User: How does this antibody Fv sit on its target, an HTH cro/C1-type domain-containing protein?

Target: MSERLANSLKDERARLNLTQADLATLVGVSRKTINTVENEVFVPSALLALKLAAALGKPVEAVFRVEYG

Starting design: VH: QVQLVQSGAEVKKPGASVKVSCKASGYTSKYYFMHWVRQAPGQGLEWIGYIFSVDGDAYYNQKFKNRVTMTRDTSTSTAYMELSRLRSEDTAVYYCAREEVDPTELFSKEIIWGQGTTLTVSS VL: DIQMTQSPSSLSASVGDRVTITCKASQSVTTVLGSSLNWYQQKPGKAPKLLIYAASSLASGVPSRFSGSGSGTDFTLTISPVQAEDFATYYCQQFKEDPMTFGAGTKLELK

Co-folded model of the target and the binder:
């Protein structure tokens, strides 16, 4: 598969001094879930992606992007 | 089918350390959390922590106050839990539990448990 | 930490009965994304076995006489009808936040 959902979650949460656990609490998922999204293992639903972006104060396309390899 | 085989029973004195292994065999995926859970005699289940296979990042129940270390060796499909400065209340059966991560599902529907490793801590 | 309170601590039943076990969380384990609650069965000398995940979904190979329900802080495992192989201890577990925590267990015994 040559396409993937890239993200800048780690950089964006660091900008706000948020741990994975802090971000998880803000969006209502486990820290485990945040770790799997950051590592591009779990592909979040549109709902989760929008909640993550909103928690980071950014539009969703600033946090997530489709990449072709 | 995945099977988890843990190392054998251990008898330790207070103050010592123990390292329990958990080897996966059969069909295995790259994406899992390995949990460790213990059960003292006649008691319920207590979560110790987990390690993520992909990055080796681990999270521990703070109750263990830096006495626990979890590692994994992806080349041998083996996870380890080391518990140090043992006390008599650490006497329990220690289980590994493998949570398979599905890239398309938020909630894991498959959790495979090892057979348990009995630890006895006595002077 | 989220505490999980199970009731009853034990109960007796006959084969064919309908049994209900409850689990209460000290905080909600439910969001719009679902409920972070599992149920396990454990027989003496054996490892636990996953029965129900996400509060109400049957794990692979688990018979439909097991069902889970509830949301928020209140959850129920129902066994109907009870079979001979169902006499065991049952645990709920939350995984909404770390540390993950289990209820104290409910022992189902043959009447």
């Amino acid at each position: 598969m040559s396409e993937r959902l890239a993200n800048s979650l780690k950089d964006e949460r660091a900008r706000l001094n948020l741990t994975q656990a802090d971000l998880a609490t803000l969006v209502g998922v486990s820290r485990k879930t945040i770790n799997t999204v950051e590592n591009e293992v779990f592909v979040p639903s549109a709902l989760l992606a929008l909640k993550l972006a909103a928690a980071l104060g950014k539009p969703v396309e600033a946090v997530f992007r489709v990449e072709y390899g | 089918q995945v099977q988890l085989v843990q190392s054998g029973a251990e008898v330790k004195k207070p103050g010592a350390s123990v390292k329990v292994s958990c080897k996966a065999s059969g069909y295995t995926s790259k994406y899992y959390f390995m949990h460790w859970v213990r059960q003292a005699p006649g008691q319920g289940l207590e979560w110790i922590g987990y390690i993520f296979s992909v990055d080796g990042d681990a999270y521990y129940n703070q109750k263990f106050k830096n006495r626990v270390t979890m590692t994994r060796d992806t080349s041998t499909s083996t996870a380890y839990m080391e518990l140090s400065r043992l006390r008599s209340e650490d006497t329990a059966v220690y289980y590994c539990a493998r949570e398979e991560v599905d890239p398309t599902e938020l909630f894991s529907k498959e959790i495979i448990w090892g057979q348990g490793t009995t630890l006895t801590v006595s002077s | 930490d989220i505490q999980m309170t199970q009731s009853p601590s034990s109960l007796s039943a006959s084969v064919g009965d309908r049994v209900t076990i409850t689990c209460k969380a000290s905080q909600s384990v439910t969001t719009v994304l679902g409920s972070s609650l599992n149920w396990y069965q454990q027989k003496p000398g054996k490892a636990p076995k996953l029965l129900i995940y996400a509060a109400s979904s049957l794990a692979s190979g688990v018979p439909s006489r097991f069902s889970g329900s509830g949301s928020g802080t209140d959850f129920t495992l129902t066994i109907s009808p009870v079979q001979a192989e169902d006499f065991a201890t049952y645990y709920c577990q939350q995984f909404k936040e770390d540390p993950m925590t289990f209820g104290a267990g409910t022992k189902l015994e043959l009447k």

Model: With each chain numbered sequentially, VH Phe33 and Phe52 lie against the target helix spanning Arg31 to Asn39. VH Asp57 and Glu99 form salt bridges with target Arg31 and Lys32, respectively. CDR-H3 follows the target's Val41 to Val43 loop, while CDR-L1 meets target Gly28 and Leu47. All structures and binding changes here are computed from each variant's predicted interface, not measured.

User: Taking this as the template, what does VH D55L do?

Model: Asp55 in CDR-H2 hydrogen-bonds to target Asn35 and Asn39. The swap is predicted to destabilize the complex. No reliable pose emerges, but leucine's inability to make those bonds is a plausible cause.

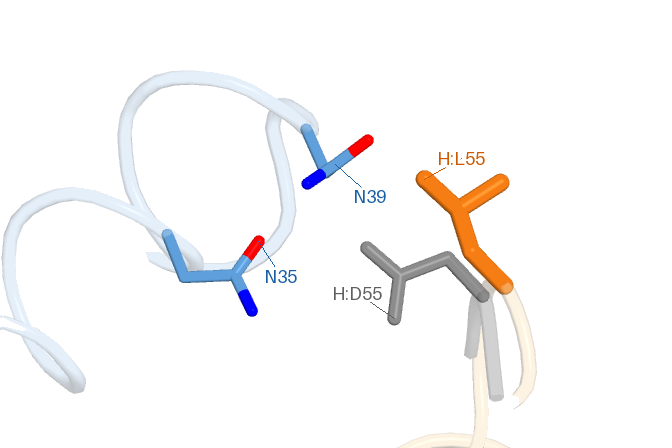
VH D55L is shown with the old side chain gray, the new one orange, and target Asn35 and Asn39 blue. Throughout, dashed lines are the polar contacts of just the one model drawn; some don't hold up in repeat predictions, and the text doesn't count them.

User: And VH T104Y?

Model: Thr104 in CDR-H3 only grazes target Phe42. The variant ranks higher and becomes the template. Tyrosine rests on target Val43, probably covering nonpolar surface beyond threonine's reach. VH Tyr50 also gains a hydrogen bond to target Arg31, and VH Val101 meets target Thr36.

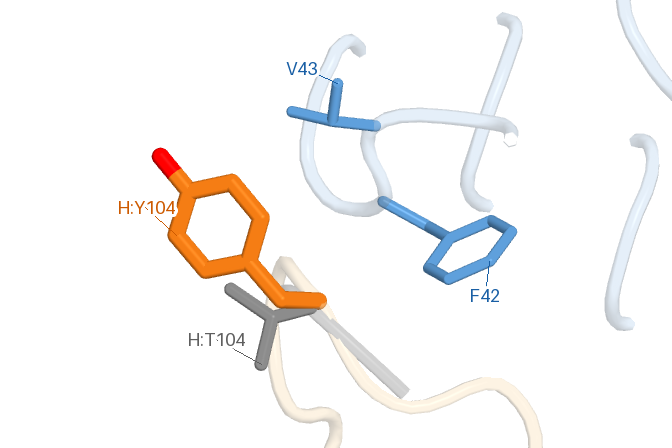
VH T104Y appears beside target Phe42 and Val43.

User: What about VH Y31F?

Model: Tyr31 in CDR-H1 leans on target Val41. Predicted binding is about the same, so the template stays. Phenylalanine keeps the contact, suggesting the hydroxyl adds little.

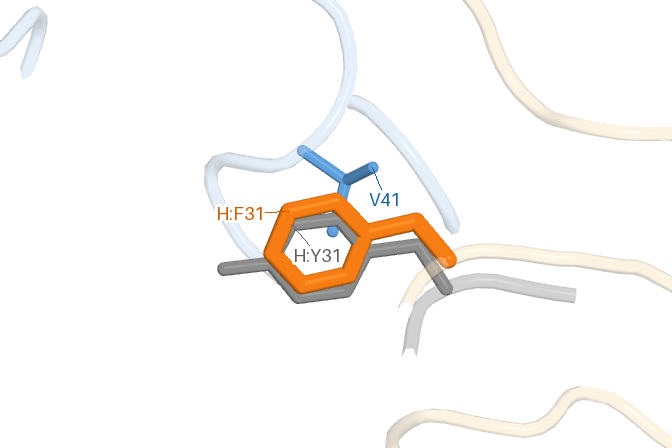
VH Y31F is drawn with target Val41.

User: How does VL L33E fare?

Model: Leu33 in CDR-L1 brushes target Val29 and Leu48. This variant ranks level with the template and is not kept. Glutamate skims target Val29, Ser45, Leu47 and Leu48, so apparently one loose fit replaces another.

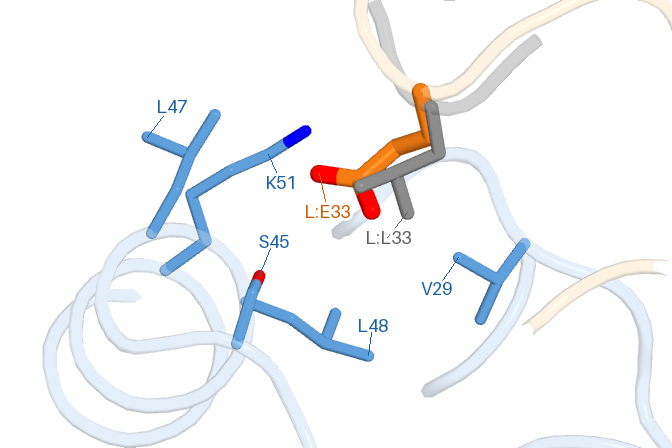
VL L33E faces target Val29, Ser45, Leu47, Leu48 and Lys51.

User: And VH L106M?

Model: Leu106 in CDR-H3 sits against target Thr33 and Phe42. The ranking hardly moves, and leucine stays. Methionine holds both contacts and adds target Lys32, but losses elsewhere, including VL Thr31's hydrogen bond to target Gly28, may offset that.

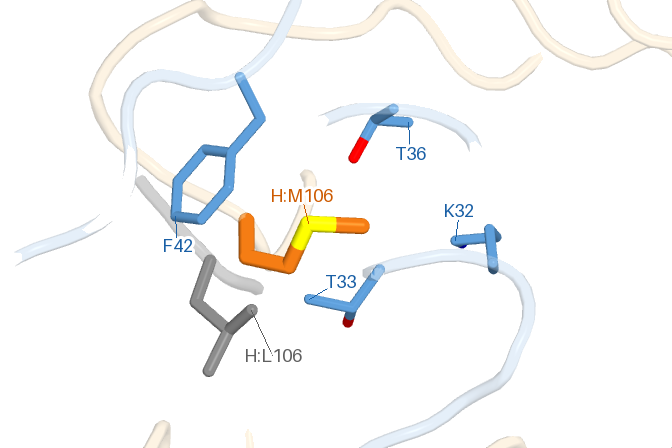
VH L106M lies among target Lys32, Thr33, Thr36 and Phe42.

User: What happens with VH Y31L?

Model: This replaces the ring resting on target Val41, and gives a poorer predicted binder. Leucine still reaches that valine, though VH Val101 leaves target Thr36. Since phenylalanine is tolerated, a flat aromatic face seems to fit better than a branched chain.

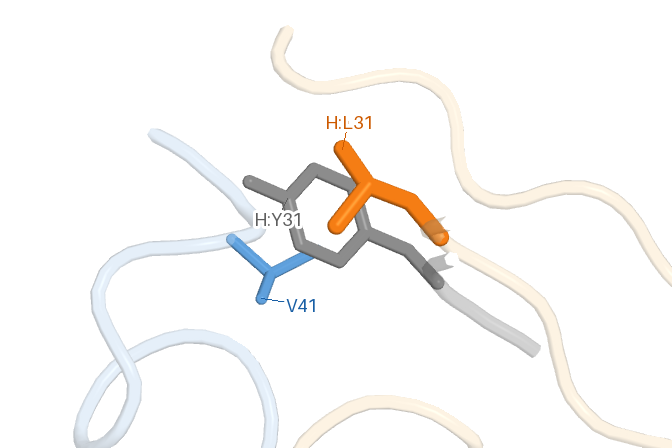
VH Y31L is shown beside target Val41.

User: And VL L33F?

Model: The template's leucine has only glancing contact with target Val29 and Leu48. The swap is predicted to stabilize the complex greatly, and is carried forward. Phenylalanine settles against target Val29, Leu47, Leu48 and Lys51. Its broad ring likely fills a mostly hydrophobic patch that leucine and glutamate only skim, outweighing a lost hydrogen bond between VH Asp55 and target Asn35.

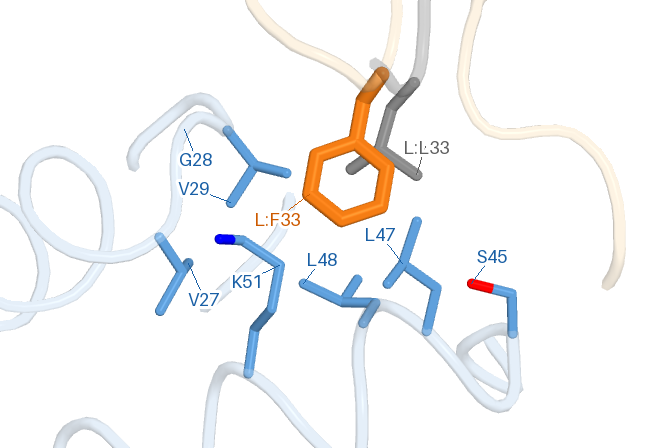
VL L33F appears with target residues including Val29, Leu47, Leu48 and Lys51.

User: What about VH Y104R/L106P?

Model: Tyr104 covers target Val43, and Leu106 covers target Thr33 and Phe42. The pair ranks far lower. Both new residues merely graze target Phe42. Lost hydrophobic packing is the likely cost, and proline may also distort CDR-H3, but the two effects cannot be separated.

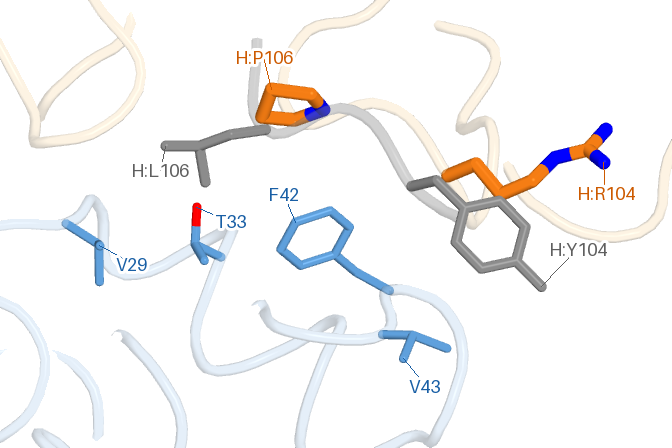
VH Y104R/L106P is drawn with target Val29, Thr33, Phe42 and Val43.

User: And VH A58T/VL M100E?

Model: VH Ala58 has no consistent target contact, while VL Met100 in CDR-L3 lies against target Lys32. The result is a better predicted binder and the new template. Glutamate forms a salt bridge with that lysine, threonine brushes target Arg31, and VH Asp55 regains its bond to target Asn35. Charge pairing is a plausible explanation, though neither swap is tested alone.

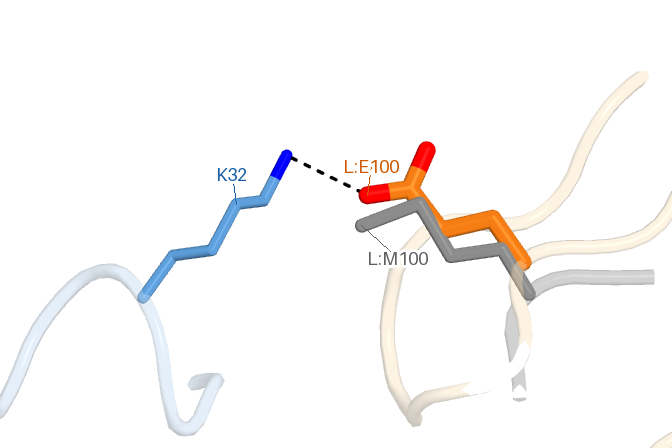
VL M100E is shown with target Lys32.

User: What does VH Y50G do?

Model: Tyr50 in CDR-H2 hydrogen-bonds to target Arg31 and presses on target Lys32. Glycine ranks lower. It makes no lasting contact, and although neighboring residues gain some packing, they apparently cannot replace the ring and hydroxyl.

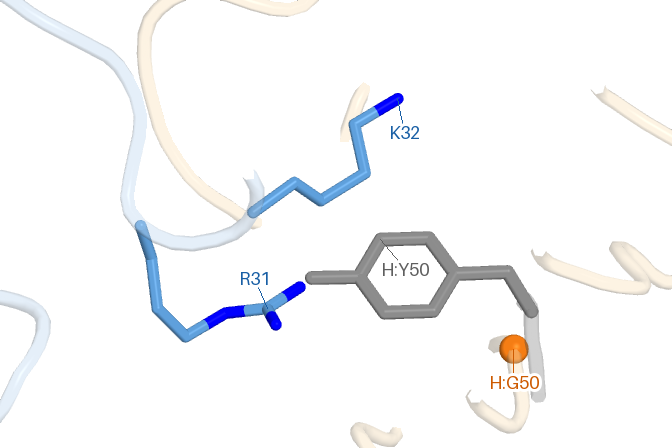
VH Y50G appears near target Arg31 and Lys32.

User: And VH D55Q?

Model: Aspartate bonds to both target Asn35 and Asn39 in this template. The swap is predicted to destabilize the complex. Glutamine bonds only to Asn39, and VH Asp57 loses its salt bridge. The longer side chain may fit poorly here despite being polar.

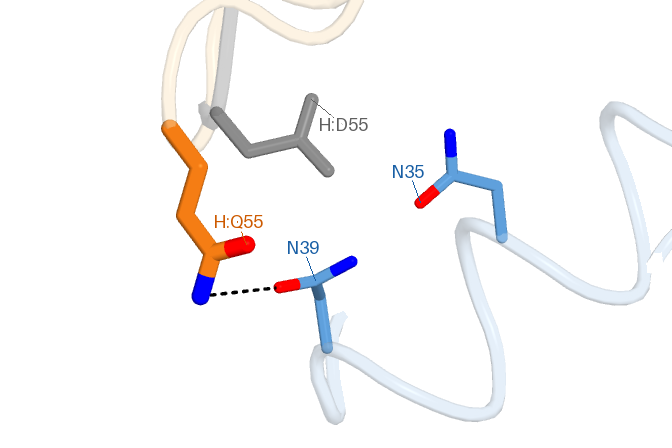
VH D55Q faces target Asn35 and Asn39.

User: How about VH D55N/VL K96L?

Model: VH Asp55 holds those same asparagines, while VL Lys96 in CDR-L3 lightly touches target Val29 and Ser30. Predicted stability is essentially unchanged, so neither swap is kept. Asparagine bonds to target Asn35, and leucine rests on target Val29. A short polar residue may suffice at VH 55, unless the leucine is masking a loss.

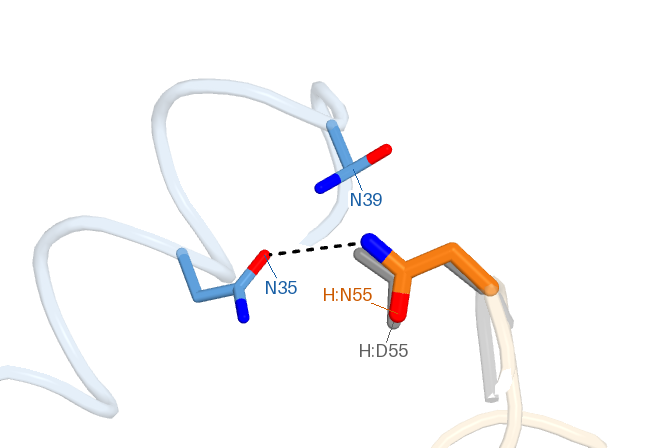
VH D55N is drawn with target Asn35 and Asn39.

User: And VH Y50K?

Model: The tyrosine engages target Arg31 and Lys32. Lysine makes a far poorer predicted binder. It puts positive charge beside target Lys32, and salt bridges vanish between VL Glu100 and that lysine and between VL Asp98 and target Arg31. Repulsion probably explains why this costs more than glycine.

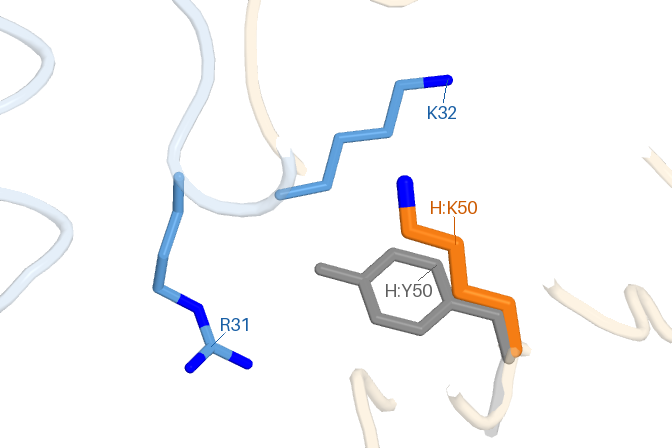
VH Y50K sits beside target Arg31 and Lys32.

User: What about VH F33L/VL F95G?

Model: VH Phe33 in CDR-H1 spans target Lys32 and Thr36, while VL Phe95 in CDR-L3 skims target Ser30 and Lys32. This variant ranks lower. Leucine retains only Lys32, glycine stays marginal, and VH Phe52 shifts along the target helix. Either ring could be supporting the surrounding interface.

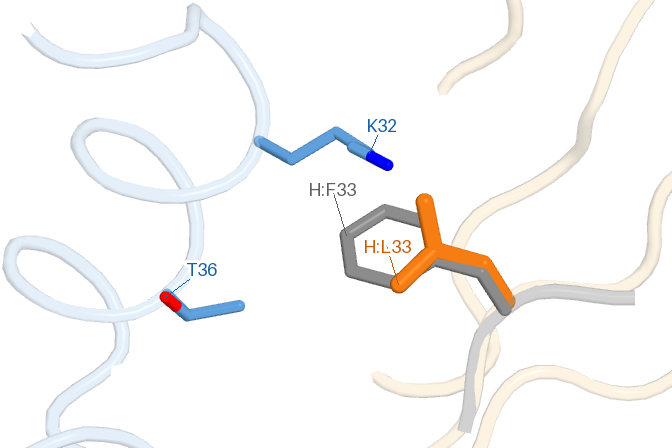
VH F33L appears with target Lys32 and Thr36.

User: And VH Y31F on the current template?

Model: Tyr31 still rests on target Val41. Again the ranking holds steady, and tyrosine stays. Phenylalanine preserves the contact, consistent with the ring doing the work.

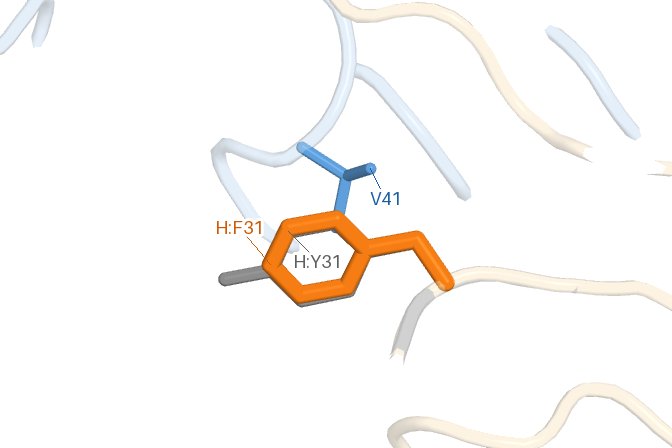
VH Y31F is shown next to target Val41.

User: What does VH D57K do?

Model: Asp57 in CDR-H2 pairs with target Arg31. Predicted binding scarcely changes, and the template stands. Lysine lies near the like charges of target Arg13 and Arg31, but hydrogen-bonds to target Gln20. That may compensate, though the contacts do not fully explain the tolerance.

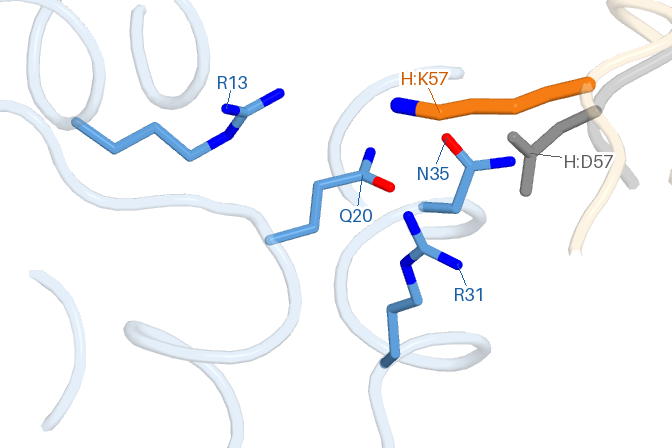
VH D57K lies among target Arg13, Gln20, Arg31 and Asn35.

User: And VH V101S/P103F?

Model: In CDR-H3, Val101 nestles against target Thr36 and Val41, and Pro103 shares a backbone hydrogen bond with target Val43. Together the swaps are predicted to destabilize the complex severely. Serine barely reaches valine's partners, while phenylalanine keeps the backbone bond and adds contact with target Val41. Lost nonpolar packing, a less rigid loop, or both could be responsible.

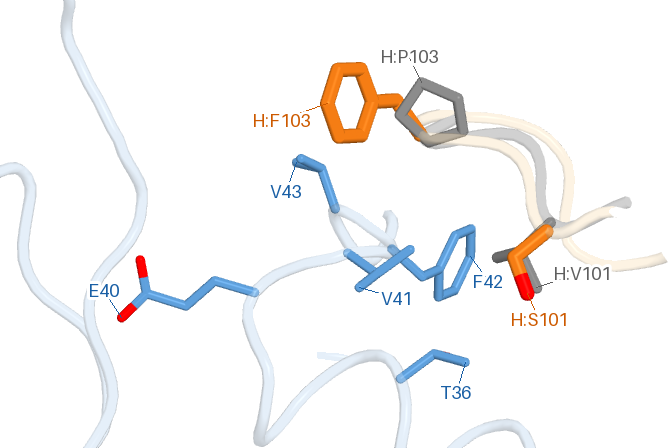
VH V101S/P103F is drawn with target Thr36 and Glu40 through Val43.

User: Which design ranks highest overall?

Model: The template carrying VH A58T/T104Y and VL L33F/M100E. It ranks far above the start, with a confidently predicted interface.

Final design: VH: QVQLVQSGAEVKKPGASVKVSCKASGYTSKYYFMHWVRQAPGQGLEWIGYIFSVDGDTYYNQKFKNRVTMTRDTSTSTAYMELSRLRSEDTAVYYCAREEVDPYELFSKEIIWGQGTTLTVSS VL: DIQMTQSPSSLSASVGDRVTITCKASQSVTTVFGSSLNWYQQKPGKAPKLLIYAASSLASGVPSRFSGSGSGTDFTLTISPVQAEDFATYYCQQFKEDPETFGAGTKLELK

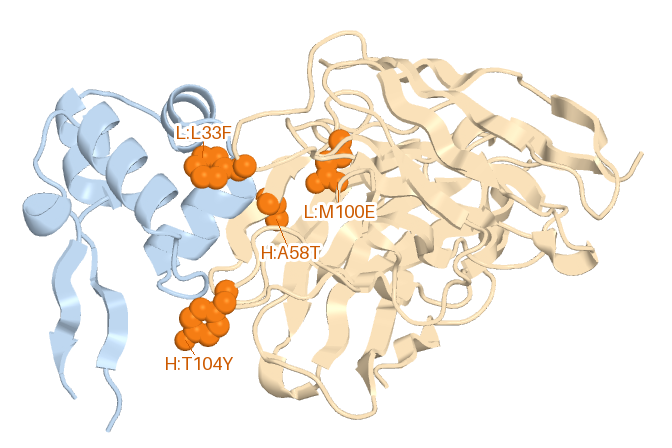
The whole complex shows the target pale blue and the binder pale orange, with side chains that differ from the start as orange spheres.

User: What does this target want from a binder?

Model: The predictions favor aromatic rings on its nonpolar patches: VL 33 against target Val29, Leu47 and Leu48, VH 104 against target Val43, and VH 31 against target Val41. Around target Arg31 and Lys32, they favor tyrosine at VH 50 and, on evidence from a paired swap, glutamate at VL 100, although VH 57 tolerates charge reversal. Target Asn35 and Asn39 appear to suit a short polar side chain at VH 55.

Paired swaps also argue, less specifically, for keeping VH Phe33, Val101 and Pro103, VL Phe95, and leucine at VH 106, where methionine is tolerated too. The predictions disfavor lysine or glycine at VH 50, leucine or glutamine at VH 55, leucine at VH 31, and combinations that strip hydrophobic packing from CDR-H3.